# Side-chain variation in a nanobody against a Moraxella PIN-domain protein

A helical lysine, set between a methionine and a phenylalanine, gave the binding site its most distinctive feature: a positive charge among hydrophobic neighbours. It belonged to the target, a predicted nucleic-acid-binding protein from Moraxella that contains a PIN domain. The binder was a nanobody (VHH) of 117 residues. All structures and binding outcomes described here were computed rather than measured.

Target sequence: MSDKAFIDTNILVYTVDGRFAQKRQIALDLIAGLQANHQLVISTQVLQEFYNVTTHKLKLDPVDMQGMVAKFSQLPTVLTDVSLIEQGIRVSIHHKLRLWDALMIVAGVRADCKIMYSEDLTHGQIIQGIRILNPFKEN

Starting nanobody: QLQLVESGGGLVQAGGSLRLSCTASGSAIYMGWFRQGPGKEREFVAVILTIIPRAYYVDSVKGRFTISRDNAKNTLYLQMNSLKSEDTAVYYCAALDIGGGSVYIYWGKGTRVTVSS

This is the structural model for those sequences.
């Protein structure tokens, strides 16, 4: 029942992005477990990208975003090590993925996730045993 | 466990105003209000991100309701103006937080708002 689901960076970014109210609501509902009851997993890469995007692209206050990172880091968080990077590179080459996407997939594999919530990867695709679900897709 | 206690509900005439309060025993990432009218499902009303005071409202209350927070008192407010009979509902405070490897949603017990003509 409680399958593990990996959360892509953009989903967390939408929770603080004032420009996309509908996507923000969908992201909040997903994180709160209102649509599907999964154990959520992230990685240190997700935390790094969240801070960078929110402070540099969204121009949100760094101290406020430091607080958000501290809260999100209380989720199960896969640590990036050399082994993860090496596997991510192999997945990137094999599946013709950007390195950053491949690293998230490998983090999901390491945590035994069955699902990855992602906007950027193809909805319904299975990569390395993980099903990609786009929570913002119209259907 | 985060405890949420609502207050401020009551009977008010249409066109009137009411201010709801929700005192929280701690902080959360998001806090908001839901409501449940007679014979209806619980519906979203408003939410605020507690770290950044950004608010979102359901369309039916925009321009009439204002959500705000007093950080020092850990208290969430819902200012309801220009009340209509369709605003009659039990209003629930809700909070979302993360801790111990999990996401938690907490609910208050609710406070009743009745709008009469």
């Amino acid at each position: 029942m409680s399958d593990k689901a990996f959360i892509d960076t953009n989903i967390l970014v939408y929770t603080v992005d004032g420009r996309f109210a509908q996507k923000r609501q969908i992201a909040l509902d997903l994180i709160a477990g209102l649509q599907a009851n999964h154990q959520l997993v992230i990685s240190t890469q997700v935390l790094q990208e969240f801070y960078n995007v929110t402070t540099h692209k969204l121009k949100l206050d760094p101290v406020d975003m430091q607080g958000m990172v501290a809260k999100f880091s209380q989720l199960p968080t896969v640590l990036t090590d050399v082994s993860l990077i090496e596997q991510g590179i192999r997945v990137s080459i094999h599946h013709k993925l950007r390195l950053w996407d491949a690293l998230m997939i490998v983090a999901g594999v390491r945590a035994d996730c069955k699902i990855m919530y992602s906007e950027d990867l193809t909805h319904g695709q299975i990569i390395q045993g993980i099903r990609i679900l786009n929570p913002f897709k119209e259907n | 466990q985060l405890q949420l206690v609502e207050s401020g509900g009551g009977l008010v005439q249409a066109g009137g105003s009411l201010r709801l309060s929700c005192t929280a025993s701690g902080s959360a990432i998001y806090m908001g209000w839901f409501r449940q009218g007679p014979g209806k499902e619980r519906e979203f009303v408003a939410v605020i991100l507690t770290i950044i005071p950004r608010a979102y409202y359901v369309d039916s209350v925009k321009g009439r309701f204002t959500i705000s927070r007093d950080n020092a008192k850990n208290t969430l407010y819902l200012q309801m103006n220009s009340l209509k009979s369709e605003d009659t509902a039990v209003y629930y405070c809700a909070a979302l937080d993360i801790g111990g490897g999990s996401v938690y949603i907490y609910w208050g017990k609710g406070t009743r708002v009745t709008v009469s003509s």

Residues were numbered sequentially along each chain, without an antibody numbering scheme. Each candidate was compared with the parent sequence, meaning the best design up to that point.

## Hydrophobic contacts around target Ile31, Val16 and Met68

The first candidate changed binder Val103, which rested against target Ile31, to Tyr. Predicted affinity after the mutation stood below that of the parent sequence. No reliable bound arrangement emerged, so it could only be inferred that the aromatic ring was too large for the space beside this helix.

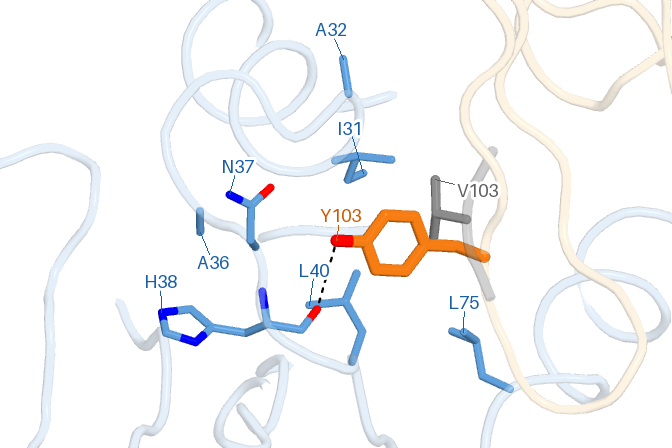
Val103 to Tyr is shown near target Ile31, Ala32, Leu40 and Leu75, with the old side chain gray, the new one orange and target residues blue. Each close-up shows one of several predicted models, with close polar atoms joined by dashes; the text goes by what most predictions agree on, which may be fewer bonds.

Binder Val103 to Leu placed a different aliphatic group at the same Ile31 contact. This variant was predicted to leave the nanobody less able to bind, and valine stayed. The complex again could not be modelled with confidence. Both replacements were larger than valine and lacked its β-branch, suggesting a need for a compact shape.

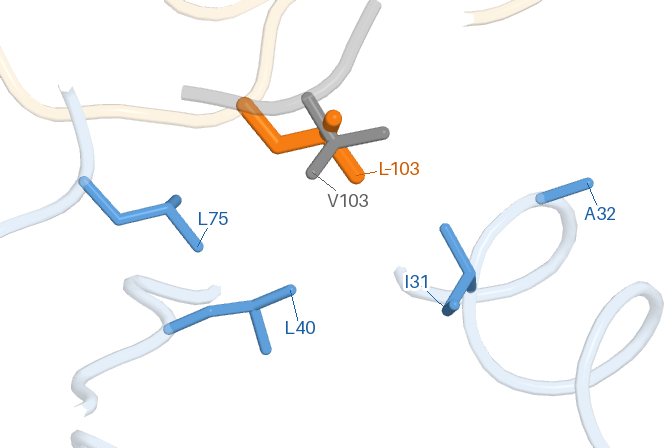
Val103 to Leu is shown with target Ile31, Ala32, Leu40 and Leu75.

Binder Leu49, which lay against target Val16, was next mutated to Glu. For this variant the computed affinity declined, and the mutation was dropped. Its contacts were uncertain, but burying a carboxylate beside nonpolar residues would probably have cost favorable interactions with water.

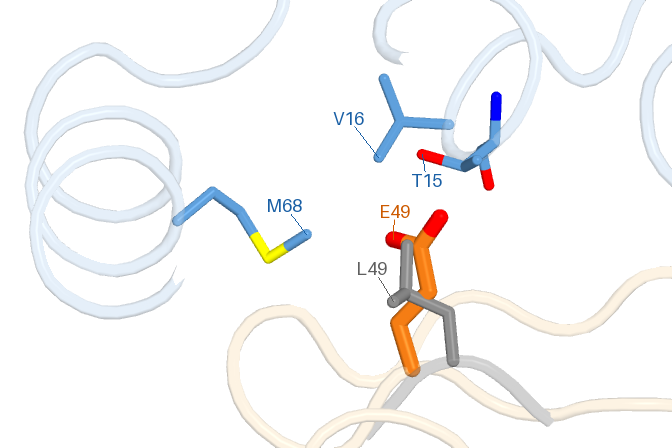
Leu49 to Glu is shown with target Thr15, Val16 and Met68.

Binder Ile29 to Leu moved the branch point of a side chain that touched target Met68 and Lys71. Following the mutation, the modelled complex was more stable, and this candidate became the parent sequence. Leu29 met the same residues, so the contacts alone did not explain the gain, although leucine may have fitted their flexible side chains more comfortably.

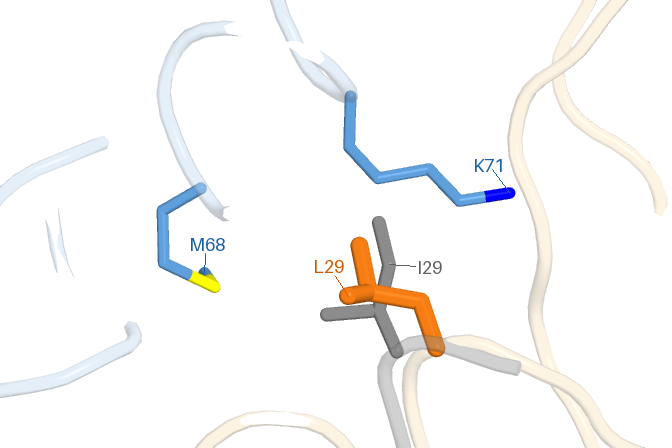
Ile29 to Leu is shown with target Met68 and Lys71.

## The third binding loop against target Phe72 and Ala32

The same exchange was made at binder Ile98, which nestled among target Phe72, Gln74 and Leu75. Predicted affinity after Ile98 to Leu fell below that of the parent sequence, so isoleucine was retained. The variant had no dependable placement on the target. Because the two residues are isomers, shape probably mattered more here than hydrophobicity.

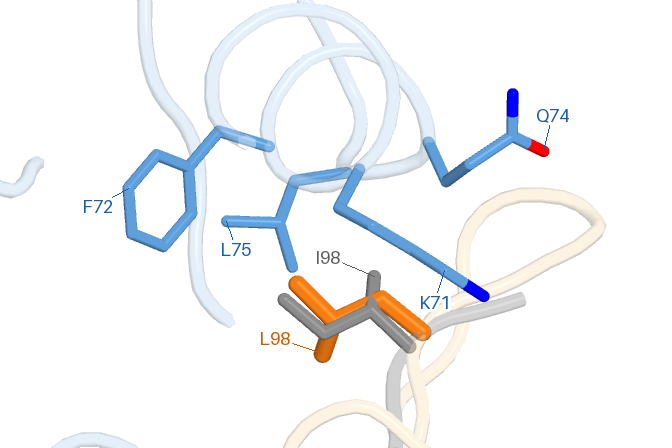
Ile98 to Leu is shown with target Lys71, Phe72, Gln74 and Leu75.

Binder Ile105, which only grazed target Ala32, was changed to Thr. The variant was expected to leave the nanobody far less able to bind and was set aside. It gave no trustworthy complex, and so light a contact hardly accounted for the loss. A nonpolar side chain may have been needed to support the loop or to cover the helix surface.

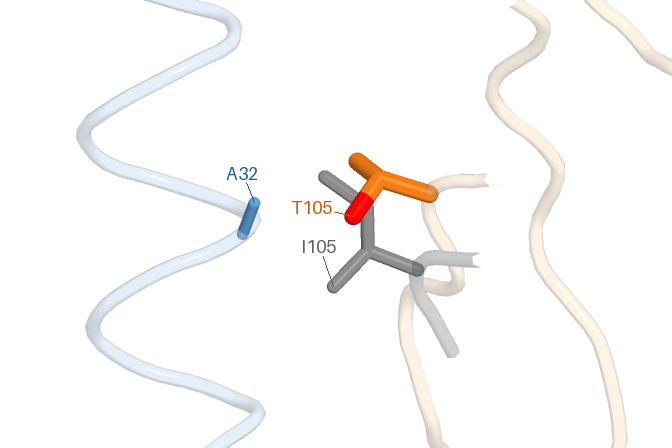
Ile105 to Thr is shown with target Ala32.

## The charged residues Asp64, Arg24 and Lys71 of the target

Binder Pro53, which had no consistent contact with the target, was mutated to Arg. For this variant the predicted affinity improved, and Arg53 joined Leu29 in the parent sequence. The arginine formed a salt bridge with target Asp64. Its length and positive charge probably let it engage a carboxylate that proline could not.

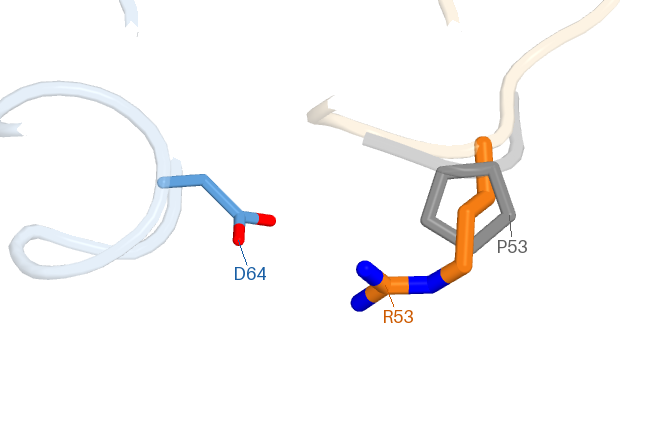
Pro53 to Arg is shown with target Asp64.

One candidate combined binder Val47 to Tyr with Tyr56 to Gly. Val47 had brushed target Leu28, while Tyr56 had hydrogen-bonded to the backbone of target Val16 and leaned on Gly18 and Arg24. Following the paired mutations, the computed complex was far less stable, and neither was kept. The new contacts could not be established. Crowding at position 47, loss of the ring at position 56, or both could have been responsible.

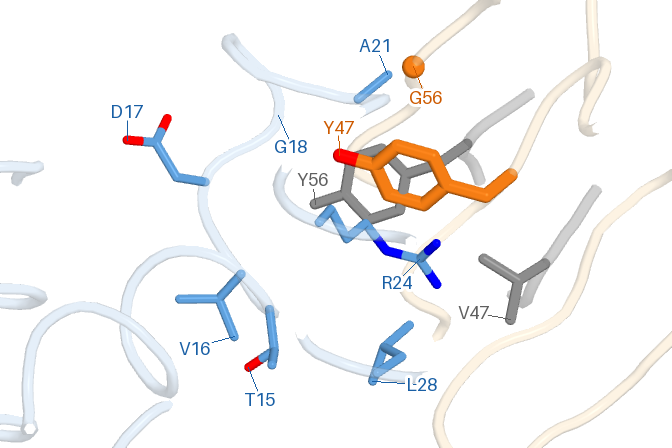
Val47 to Tyr and Tyr56 to Gly are shown with target Val16, Gly18, Arg24 and Leu28.

Binder Asp97, the salt-bridge partner of target Lys71, was changed to Ile. Predicted affinity stood far below that of the parent sequence, and aspartate remained. No convincing binding geometry was obtained. Isoleucine cannot pair with the lysine's ammonium group, which suggested that the charge pair had helped to anchor the loop.

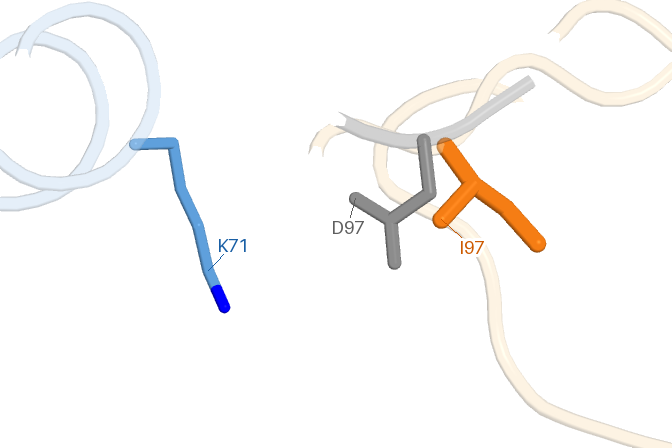
Asp97 to Ile is shown with target Lys71.

Binder Arg53, paired with target Asp64, was then mutated to Leu. This variant was predicted to leave the nanobody less able to bind, so arginine was kept. Leu53 made no lasting target contact, and new packing of binder Leu49 against target Met68 did not compensate. That arginine outranked both proline and leucine pointed to its charge as the likely advantage.

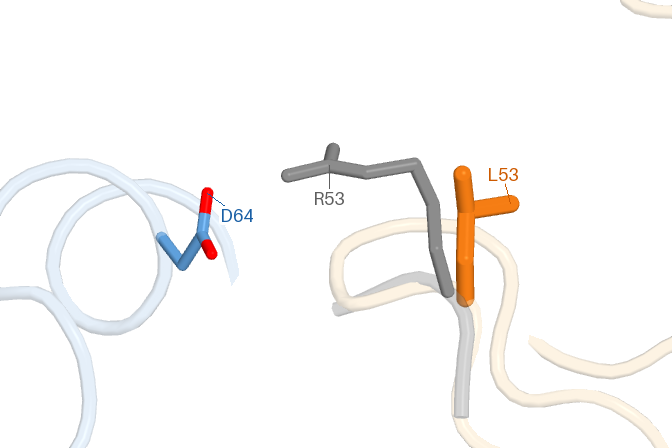
Arg53 to Leu is shown with target Asp64.

## The surface around target Thr15 and Val16

Binder Leu49 to Asn put a neutral amide where leucine had pressed on target Val16. The computed affinity improved, and Asn49 was carried forward. It only skimmed target Val16 and Met68, while the hydrogen bond from binder Tyr30 to target Thr15 shifted to that residue's backbone. The smaller side chain may have allowed its neighbours to settle, without the charge that glutamate had introduced.

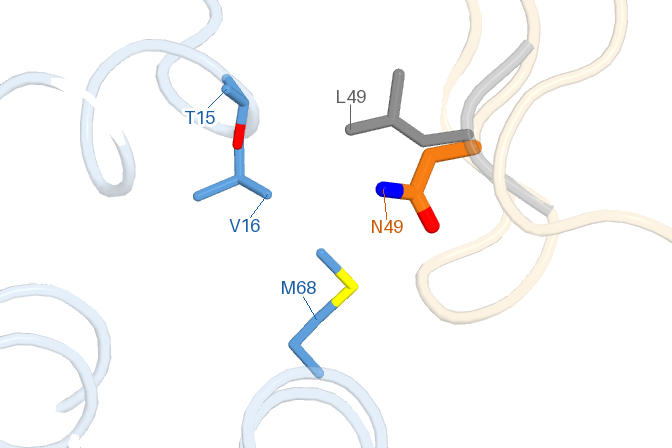
Leu49 to Asn is shown with target Thr15, Val16 and Met68.

Binder Asn49, in light contact with target Val16 and Met68, was in turn changed to Tyr. Following this mutation, the modelled complex was far less stable, and asparagine stayed. The nanobody could not be placed reliably. Taken together, the variants at this position suggested a confined space best suited to a small, uncharged residue.

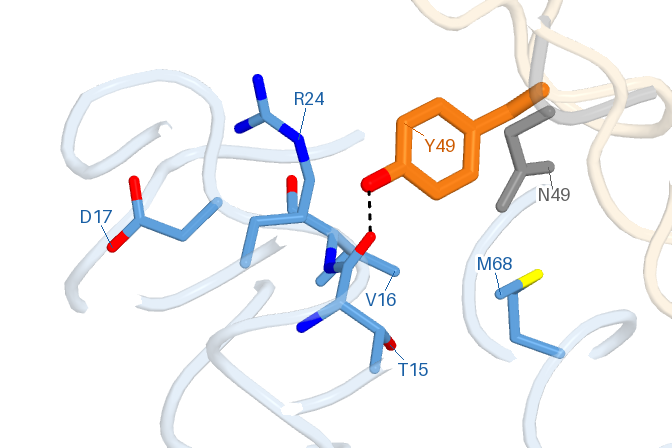
Asn49 to Tyr is shown with target Thr15, Val16, Asp17, Arg24 and Met68.

Binder Tyr30, which hydrogen-bonded to the backbone of target Thr15 and lay against Leu28, was mutated to Phe. Predicted affinity stood about level with that of the parent sequence, which was left unchanged. Phe30 kept the Leu28 contact but lacked the hydrogen bond, and the salt bridge between binder Arg53 and target Asp64 also disappeared. The ring seemed to matter more than its hydroxyl, although the contacts did not explain why losing the bridge cost so little here.

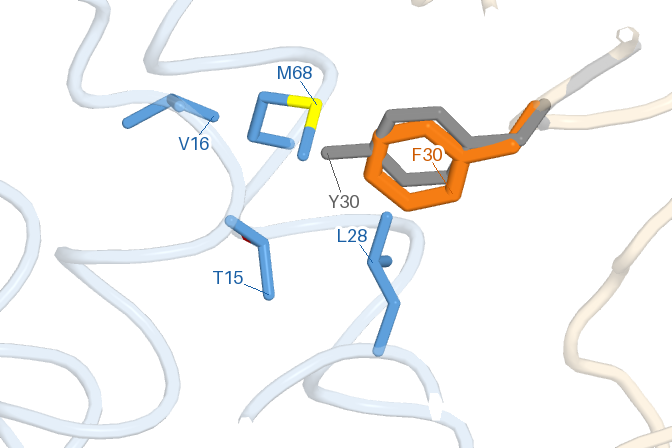
Tyr30 to Phe is shown with target Thr15, Val16, Leu28 and Met68.

## The loop margins near target Gln74 and Leu34

Binder Ser102 to Arg and Ile105 to Leu were introduced together. Ser102 had lightly touched target Gln74, and Ile105 had by then made glancing contact with target Ala32 and Gln35. The double variant was expected to leave the nanobody better able to bind, and it became the parent sequence. Arg102 still only grazed Gln74, whereas Leu105 packed against target Ala32 and Leu34. Closer packing was a plausible cause, but neither mutation was tested alone, so neither could be given the credit.

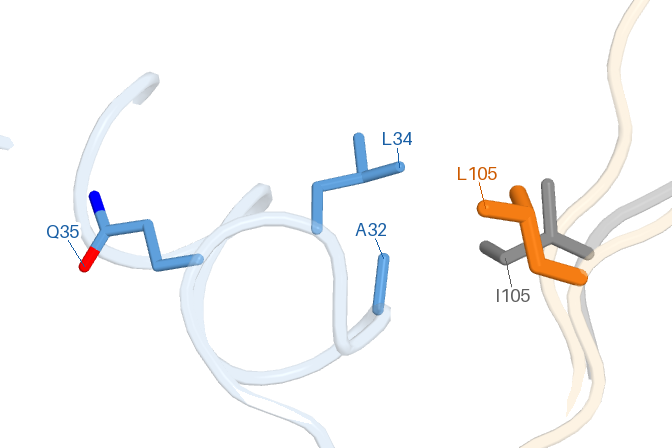
Ile105 to Leu is shown with target Ala32, Leu34 and Gln35.

Binder Leu105, now seated on target Ala32 and Leu34, was shortened to Val. The predicted affinity held roughly steady, and the parent sequence kept leucine. Val105 retained Ala32 but no longer reached Leu34, implying that the latter contact was dispensable. Since valine resembles threonine in size, the earlier loss with threonine more likely reflected polarity, although the surrounding sequences differed.

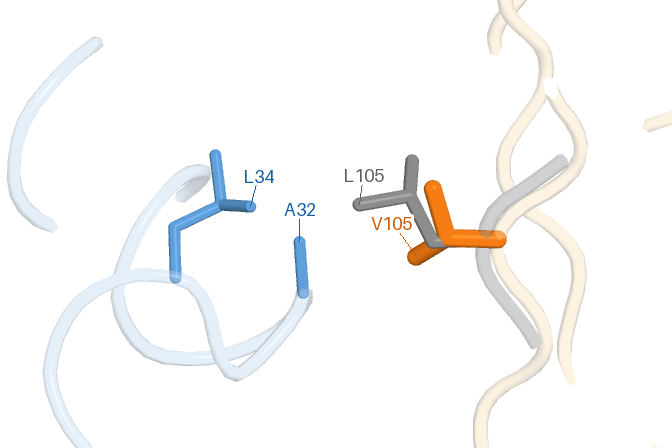
Leu105 to Val is shown with target Ala32 and Leu34.

Binder Gly100, in marginal contact with target Gln74, was mutated to Leu. Following the mutation, the computed complex was less stable, and glycine was retained. Leu100 touched Gln74 just as faintly, so the contacts offered no explanation. The loop may have relied on backbone angles that glycine adopts more easily.

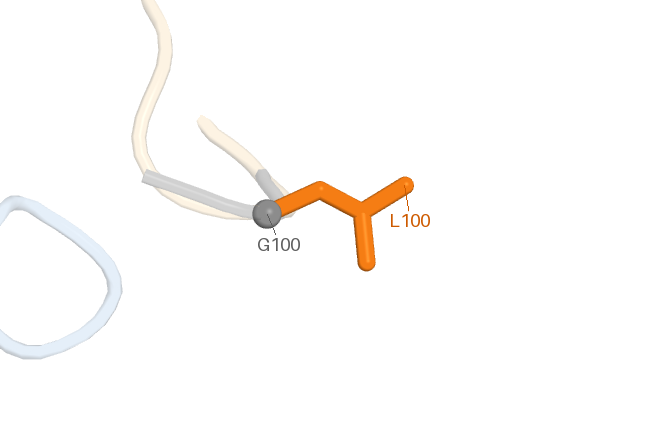
Gly100 to Leu is shown, with no target residue near enough to be drawn.

## The interface as a whole

The best design carried Ile29 to Leu, Leu49 to Asn, Pro53 to Arg, Ser102 to Arg and Ile105 to Leu. Its predicted binding was far better than that of the starting nanobody, and its interface was modelled with confidence.

Best design: QLQLVESGGGLVQAGGSLRLSCTASGSALYMGWFRQGPGKEREFVAVINTIIRRAYYVDSVKGRFTISRDNAKNTLYLQMNSLKSEDTAVYYCAALDIGGGRVYLYWGKGTRVTVSS

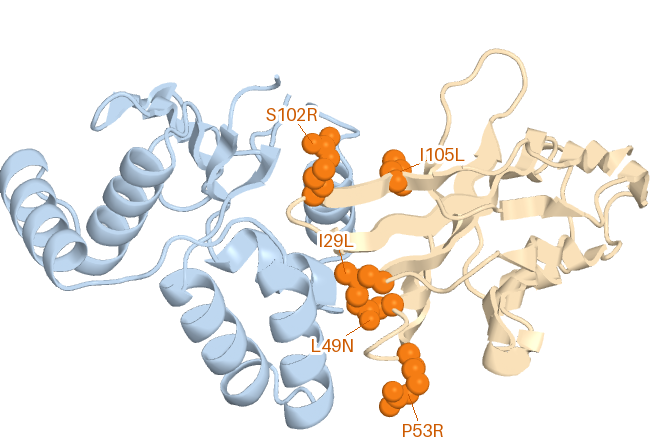
The whole final complex is shown with the target pale blue, the binder pale orange and the side chains that differ from the start as orange spheres.

The predictions favored a binder that combined closely fitted hydrophobic side chains with complementary charges. They called for an acidic residue at binder position 97, facing target Lys71, and preferred arginine at 53, facing target Asp64. Hydrophobic shape was specific to each site: leucine at 29 against target Met68 and Lys71, isoleucine at 98 against target Phe72, Gln74 and Leu75, and valine at 103 against target Ile31. Position 105 accepted either leucine or valine over target Ala32, and position 30 either tyrosine or phenylalanine against target Leu28.

Small residues were favored elsewhere, with asparagine at binder position 49 and glycine at 100. The best model also held binder Tyr56 against target Arg24, although that tyrosine was never varied alone. Other contacts went untested, including the backbone hydrogen bond from binder Gly101 to target Gln74 and the packing of binder Ile51 and Ile52 around target Asp64.

The predictions disfavored larger side chains at binder positions 100 and 103, a negative charge or an aromatic ring at 49, a polar residue at 105, the combination of Tyr47 with Gly56, and hydrophobic replacements for Asp97 or Arg53.